Biochemist: The target is a thiamin/hydroxymethyl pyrimidine-binding YkoF putative domain-containing protein from Lactobacillaceae.

Target sequence: MSEISQISCQLSFYPLGAADYNQIVEQVLQLIRQQTAVTAETNDLATILRGPATDVFQLLEQITDYAQEQKWHFVCNATISNTCGCQLENN

Starting minibinder: DKLLRLILELLLKNAKNDLVAIEFVKSKNGKYGIGFSHYSKKGKFIFPLWAEWDKKKGKIKFDDEELEFEAKSKKEFLKEILKFLEKIIKKQQ

Co-folded model of the target and the binder:
Amino acid sequence: MSEISQISCQLSFYPLGAADYNQIVEQVLQLIRQQTAVTAETNDLATILRGPATDVFQLLEQITDYAQEQKWHFVCNATISNTCGCQLENN
Amino acid sequence: DKLLRLILELLLKNAKNDLVAIEFVKSKNGKYGIGFSHYSKKGKFIFPLWAEWDKKKGKIKFDDEELEFEAKSKKEFLKEILKFLEKIIKKQQ
Repeated sequence: MSEISQISCQLSFYPLGAADYNQIVEQVLQLIRQQTAVTAETNDLATILRGPATDVFQLLEQITDYAQEQKWHFVCNATISNTCGCQLENN
Repeated sequence: DKLLRLILELLLKNAKNDLVAIEFVKSKNGKYGIGFSHYSKKGKFIFPLWAEWDKKKGKIKFDDEELEFEAKSKKEFLKEILKFLEKIIKKQQ
């Protein structure tokens, strides 16, 4: 329990070669909104996930499994930091 | 079912304080891909591992190593990735 670190993850999901791009992205966003294990903030560029690492990774697995079940072609990019930028500000 | 999470946790732990990028790809020809890369604190992009699977065969590329194997399921594919990562991390100790 105490071994779980909090992380931030910038998530981007890009359907490939799909005419229904906006509908696919909306379905992925609905999947993210339906869970409560991690917080999610979506803006024009990406969705920011914050929570325990295991919960964030579980959500990533759910998203990619869901997309594969839908037989979508996609790229899902996740950029993760387990440290804040506090050290970078001092250097 | 927990294999992907174990892989991701292991990679994040091994990355220490570097920025980690993870990429999942499902291409039009049916290949499933997972990539992992680091940005160093100095901003240099590092792409240390790529794995791909076409529903019959998997491939892992890391540094100068390339491993090919048979995998008839995503679970088998992920198990081979986990085995490979555990081996590489053991060598680093």

Structural biologist: All structures and outcomes here are computed predictions, with no binding measurements behind them.

Biochemist: Take R5N/L8I, in the binder's first helix. Arg5 and Leu8 both lie against target Phe57, and Arg5 also hydrogen-bonds to target Gln58. What happens?

Structural biologist: The modelled interface deteriorates sharply, and the binder has no reliable placement. A shorter side chain at 5 or a β-branched one at 8 could disturb the cover over Phe57. The starting design remains the reference.

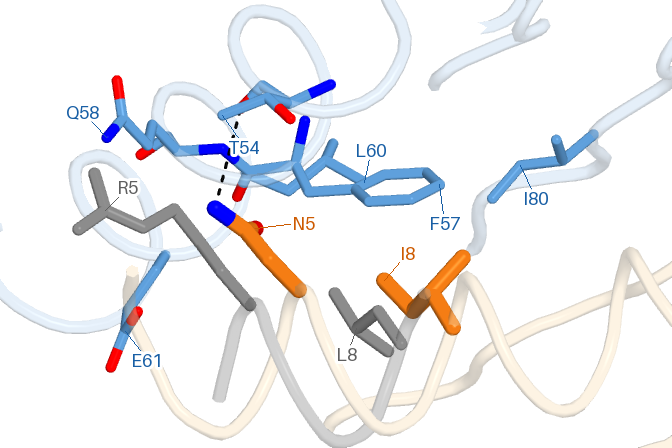
R5N/L8I near target Phe57 and Gln58, with old side chains gray, new ones orange and target residues blue. Only one of the repeated predictions is pictured each time, with dashes for its possible hydrogen bonds; some don't hold up in repeat predictions, and the text doesn't count them.

Biochemist: What about R5K/L8F at those positions, with L19I on the binder's first strand, where Leu19 meets target Thr79 and Ser81?

Structural biologist: That scores far below the reference, with no trustworthy docking. Keeping the positive charge at 5 is not enough here, and the binder's Phe8 may crowd target Phe57.

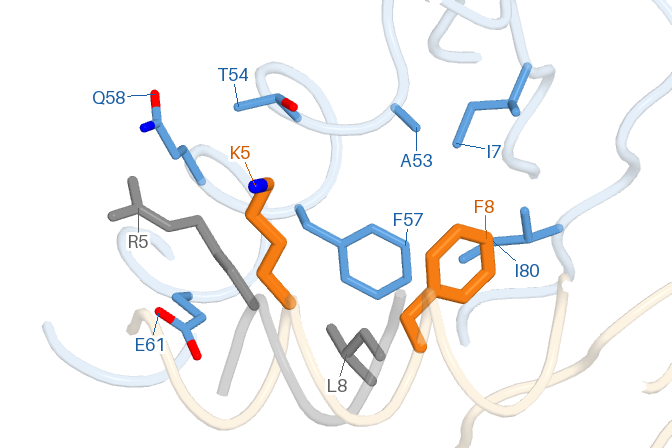
R5K/L8F beside target Phe57, Gln58 and Glu61.

Biochemist: I22D/F24L alters that strand. Binder Ile22 and Phe24 make backbone hydrogen bonds to target Ala78 and Cys76, while their side chains touch target Ile80, Thr64 and Cys76.

Structural biologist: It is predicted to impair binding severely, leaving the arrangement uncertain. I suspect Asp22, since burying a carboxylate among nonpolar groups is costly.

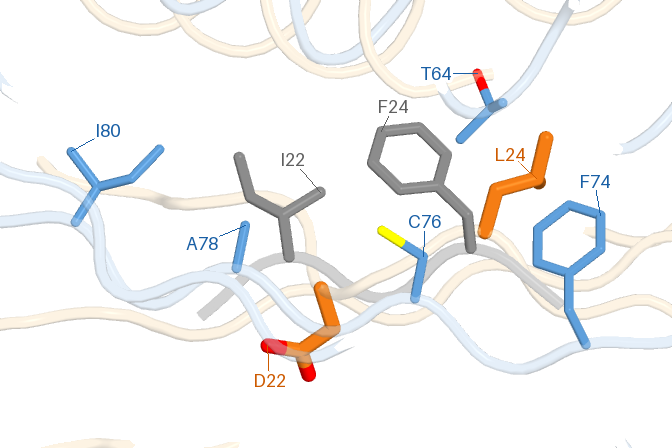
I22D/F24L laid onto the reference pose, near target Thr64, Cys76, Ala78 and Ile80.

Biochemist: And L4Y/V25F/K28N? Binder Leu4 rests on target Glu61, Val25 on target Val75, and the loop residue Lys28 on target His73.

Structural biologist: It is far inferior by the score. The complex is too uncertain to read, so I cannot say which edit is responsible.

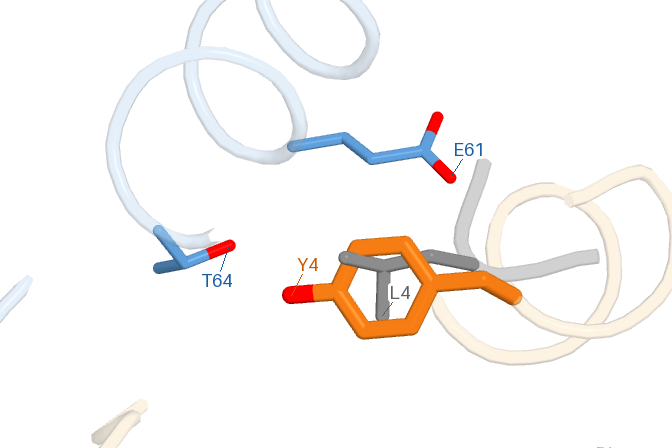
L4Y beside target Glu61 and Thr64.

Biochemist: L8N/F24L/Y32L changes the binder's Leu8 on target Phe57, its Phe24 on target Thr64 and Cys76, and its second-strand Tyr32, which grazes target Thr64 and Gln68.

Structural biologist: This is computed to be strongly unfavorable, and no dependable pose emerges. Asparagine is probably a poor partner for Phe57's ring, though shrinking two aromatics could also matter.

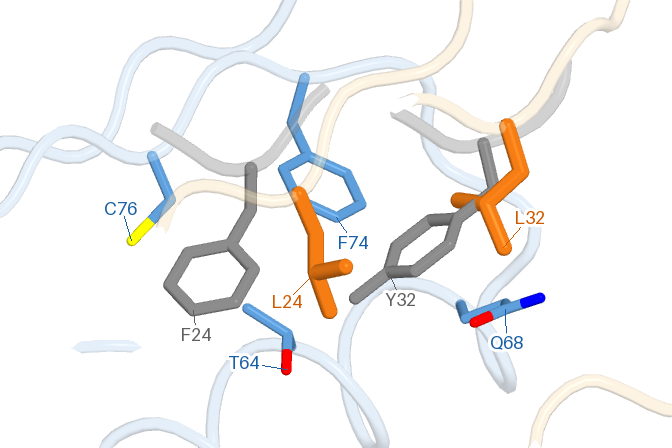
F24L/Y32L overlaid on the reference pose, near target Thr64, Gln68 and Cys76.

Biochemist: How does L12Y/K28E fare? Binder Leu12, in the first helix, touches target Phe57, and Lys28 touches target His73.

Structural biologist: The modelled interface improves greatly, and this becomes the reference. The binder's Tyr12 keeps Phe57 and extends to target Ile7, Ala53 and Ile80, while Glu28 stays against His73. Binder Leu4 gains a backbone hydrogen bond to target Glu61, although Ile22 loses target Ile80 and Ser27 loses its bond to His73. The larger ring plausibly fills a hydrophobic patch between the target's helix and sheet, but Glu28 may share the credit.

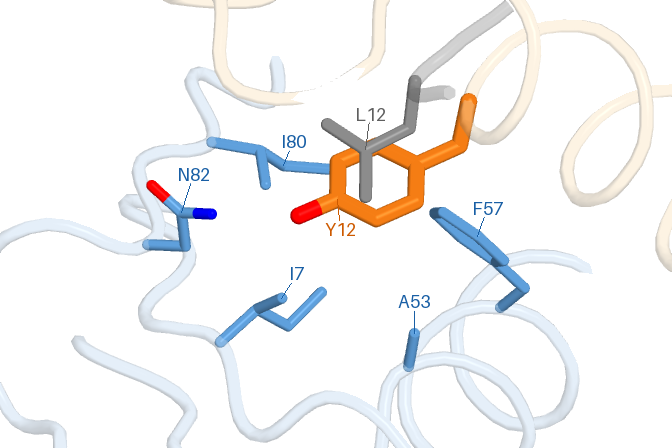
L12Y among target Ile7, Ala53, Phe57, Ile80 and Asn82.

Biochemist: Then F24L/V25Y. In this reference, binder Phe24 contacts target Leu60, Thr64 and Cys76, and Val25 contacts target Val75.

Structural biologist: It scores above the reference, and both edits are carried forward. Leu24 retains Thr64 and the backbone bond to Cys76, while Tyr25 lies on Val75, perhaps covering it more broadly. Binder Arg5 adds a hydrogen bond to target Thr54, and Glu28 reaches target Leu16. Leu24 also appeared in two poorly scoring variants, so their other edits or the earlier background probably mattered.

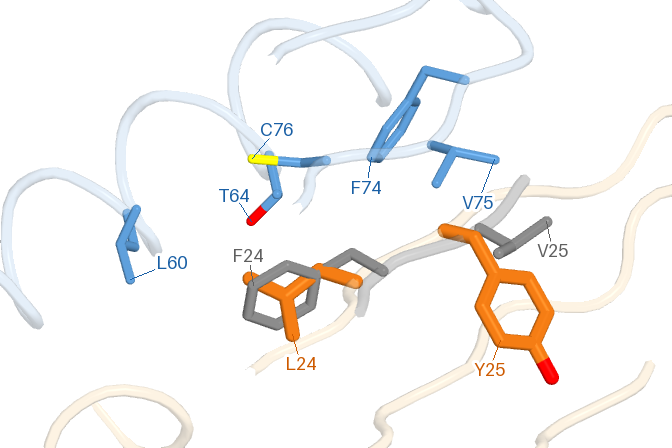
F24L/V25Y with target Leu60, Thr64, Val75 and Cys76.

Biochemist: Consider L4R/R5E/E23D. Binder Leu4 sits on target Glu61, Arg5 meets target Thr54, Phe57, Gln58 and Glu61, and Glu23 leans on target Val75.

Structural biologist: The variant is predicted to impair binding heavily, and its placement is unresolved. Glu5 may be repelled by Glu61, and Asp23 may be too short to cover Val75.

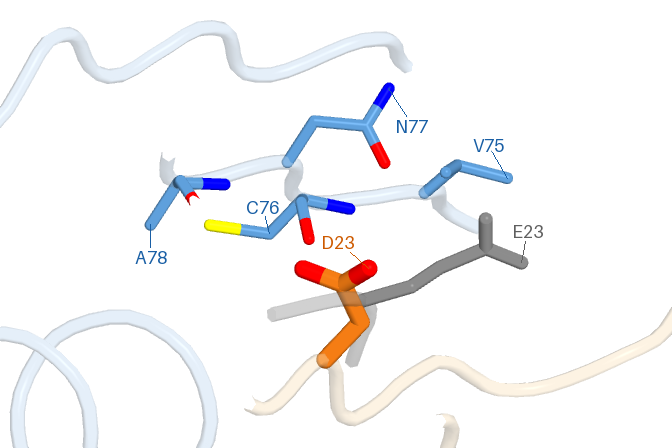
E23D superimposed on the reference pose, near target Val75 and Asn77.

Biochemist: What does E9R/Y25D do? The binder's Glu9 hydrogen-bonds to target Thr54 and touches Phe57, and its Tyr25 covers target Val75.

Structural biologist: It scores well below the reference. Arg9 still touches Phe57 and Asp25 still touches Val75, but the hydrogen bonds to Thr54 from binder positions 9 and 5 disappear. Losing them and setting a charge against valine could both contribute.

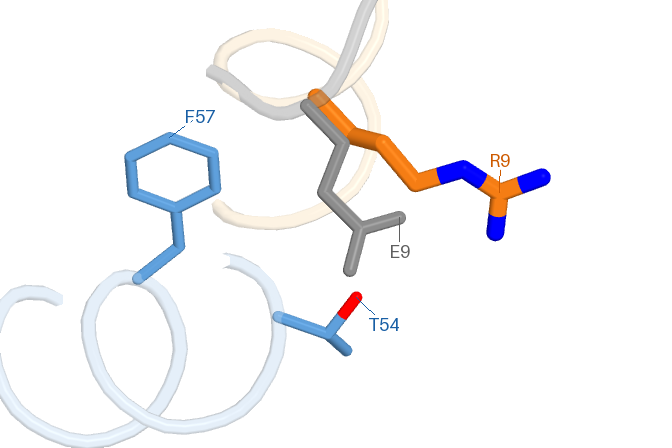
E9R beside target Thr54 and Phe57.

Biochemist: In R5Y/K13L/L24I, binder Arg5 is the residue by target Thr54, Phe57 and Gln58, Lys13 has no lasting contact, and Leu24 meets target Thr64 and Cys76.

Structural biologist: The modelled interface deteriorates badly, with no credible docking left. A bulky ring at 5 or altered branching at 24 might fit poorly, but no contacts are available to check that.

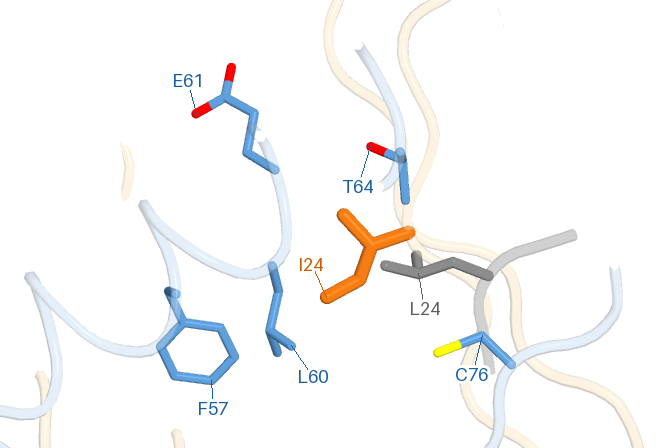
L24I near target Leu60, Thr64 and Cys76.

Biochemist: And L8V/L19R? Binder Leu8 is on target Phe57, while Leu19 now only brushes target Thr79, Ile80 and Ser81.

Structural biologist: That pair is computed to be very unfavorable, and the binder's position is doubtful. Valine is shorter than leucine and less suited to helices, which could loosen the contact with Phe57. Arg19's part is unknown.

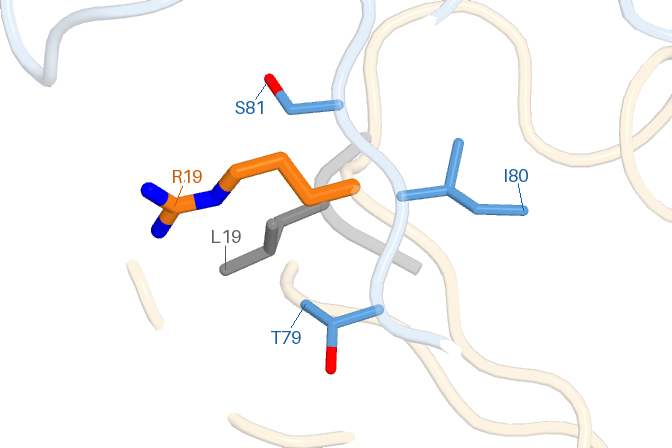
L19R placed on the reference pose, by target Thr79, Ile80 and Ser81.

Biochemist: K2N/A21F/D54K is spread across the binder. Lys2, near its start, skims target Gln58 and Glu61, first-strand Ala21 skims target Ala78, and fourth-strand Asp54 makes no steady contact.

Structural biologist: This is superior by the score, making it the new reference. Phe21 settles against target Thr79, while Asn2 only grazes Glu61 and Lys54 stays clear of the interface. The ring's added surface is the most visible explanation, though no variant isolates it.

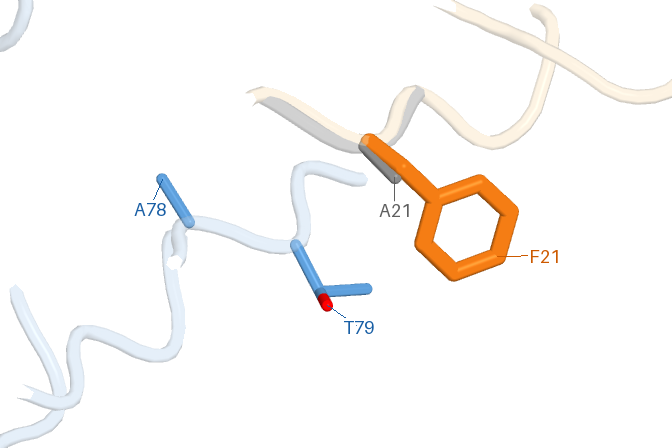
A21F next to target Ala78 and Thr79.

Biochemist: How about N2T/L4Y/L19W? Binder Asn2 grazes target Glu61, Leu4 rests on it and bonds to it through the backbone, and Leu19 lightly touches target Thr79 through Ser81.

Structural biologist: The variant falls far below the reference by the score. Yet Thr2 and Tyr4 preserve the earlier contacts, and Trp19 lies against Thr79. The contacts do not explain the drop.

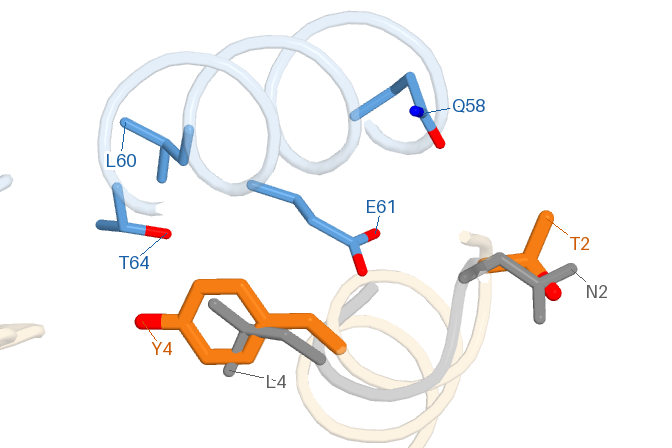
N2T/L4Y near target Gln58, Glu61 and Thr64.

Biochemist: Take L4R/E9L/I22L. Binder Leu4 meets target Glu61, Glu9 hydrogen-bonds to target Thr54, and Ile22 touches target Phe57 while pairing with Ala78.

Structural biologist: It is predicted to impair binding substantially, even though Arg4 forms a salt bridge with target Asp65. Leu9 touches target Ala53, Thr54 and Phe57, but its side chain cannot hydrogen-bond. Leu22 keeps the strand pairing and shifts from Phe57 to Ala78. Binder Arg5 also loses Phe57, and the backbones of Leu3 and Arg5 let go of Glu61. These losses probably outweigh the new ion pair.

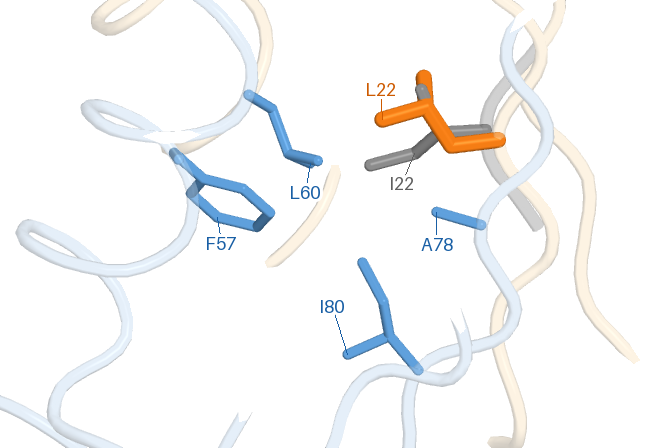
I22L among target Phe57, Leu60, Ala78 and Ile80.

Biochemist: What of L8N/E28Y? Binder Leu8 contacts target Phe57. Glu28 touches target Leu16 and His73 and hydrogen-bonds to the backbone of target Gly17.

Structural biologist: The result is far inferior by the score, without a settled pose. Asn8 again offers a polar group to an aromatic ring, and Tyr28 may be unable to reproduce the carboxylate's bond to Gly17.

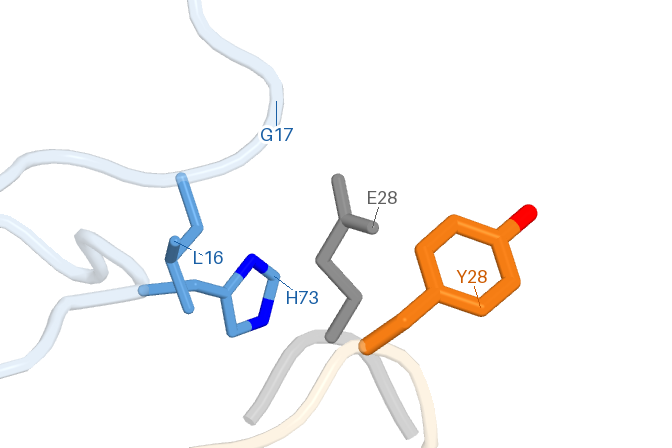
E28Y laid onto the reference pose, near target Leu16, Gly17 and His73.

Biochemist: L4Y/F21I/I22Y changes the binder's Leu4 on target Glu61, its Phe21 on target Thr79, and its Ile22 by target Phe57 and Ala78.

Structural biologist: The modelled interface deteriorates steeply, and the docking becomes unreliable. Tyr22 may be too large for the space beside Phe57. Tyr4 has also featured only in poorly scoring variants, though never alone.

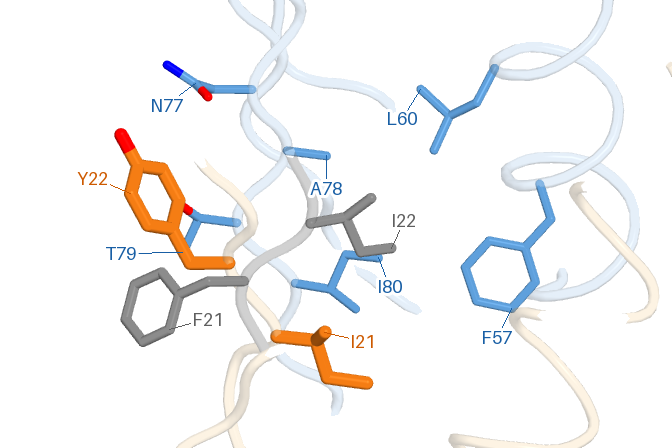
F21I/I22Y overlaid on the reference pose, with target Phe57, Ala78, Thr79 and Ile80.

Biochemist: And R5A/K74R? Binder Arg5 touches target Phe57 and Gln58, with a backbone bond to Glu61. Lys74, in the binder's second helix, forms a salt bridge with target Asp65 and a hydrogen bond to Gln68.

Structural biologist: It scores about level with the reference, which stays in place. Ala5 retains those contacts, suggesting that the long charged side chain is dispensable and that earlier drops were not simply from losing it. Arg74 keeps the salt bridge and touches Gln68 without the hydrogen bond. Binder Glu9 also nestles less closely against target Thr54.

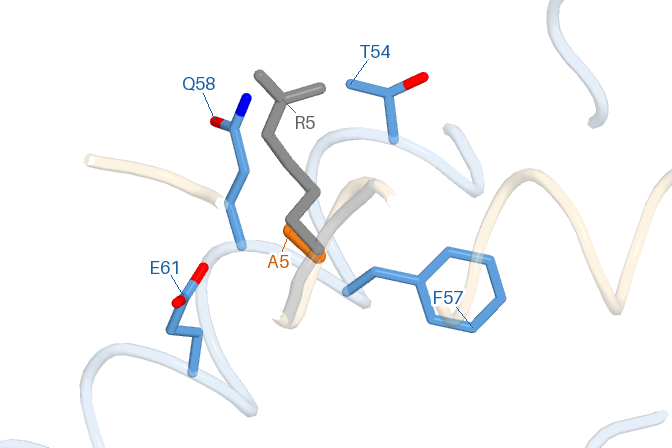
R5A beside target Thr54, Phe57, Gln58 and Glu61.

Biochemist: With L8A/L24M, the old binder residues are Leu8 on target Phe57 and Leu24 on target Thr64, backbone-paired with Cys76.

Structural biologist: That is computed to be unfavorable, though less drastically than the other variants that change Leu8. Ala8 still touches Phe57. Met24 keeps its predecessor's contacts and adds side-chain contact with target Leu60 and Cys76, and binder Ile22 regains target Ile80. Alanine's thinner cover of Phe57 may cost more than these additions return.

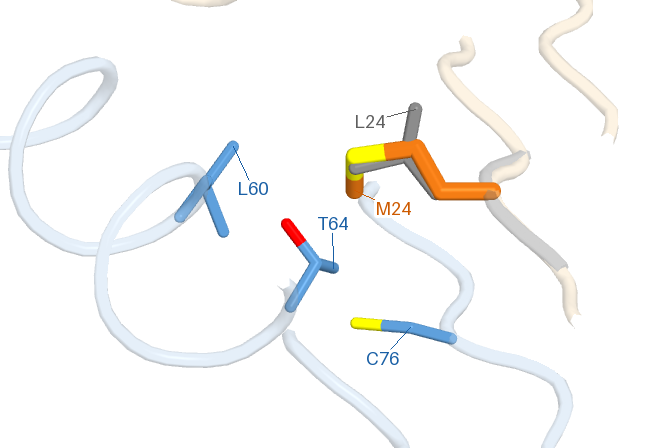
L24M with target Leu60, Thr64 and Cys76.

Biochemist: Which design comes out best overall?

Structural biologist: The one carrying K2N/L12Y/A21F/F24L/V25Y/K28E/D54K. It scores far above the start, and its interface is predicted with confidence.

Its sequence: DNLLRLILELLYKNAKNDLVFIELYKSENGKYGIGFSHYSKKGKFIFPLWAEWKKKKGKIKFDDEELEFEAKSKKEFLKEILKFLEKIIKKQQ

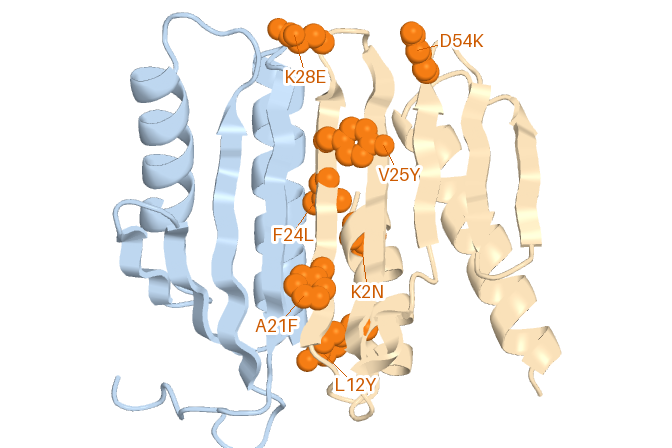
The whole final complex, with the target pale blue, the binder pale orange and side chains that differ from the start as orange spheres.

Biochemist: So what does this target want from a binder?

Structural biologist: The predictions favor a strand that extends the target's sheet, beside a helix that covers target Phe57. Binder Val20, Ile22, Leu24 and Lys26 pair through their backbones with target Ile80, Ala78, Cys76 and Phe74. They favor nonpolar side chains at binder positions 22 and 24, and aromatics at 21 and 25 over target Thr79 and Val75.

On the binder's helix, they favor leucine at 4 and 8, and tyrosine at 12, which spans the hydrophobic patch and, in the final design, hydrogen-bonds to target Asn82. Position 5 accommodates arginine or alanine. Polar anchors border this core: the helix's first turn bonds to target Glu61, binder Glu9 to target Thr54, Glu28 to target Gly17, and a positive residue at 74 pairs with target Asp65.

The predictions argue against replacing binder Leu4, Leu8, Glu9, Leu19 or Ile22, and against aspartate facing the target's nonpolar sheet residues. Those cautions all come from combined edits, so each is tentative. Added contacts alone do not ensure a better predicted interface.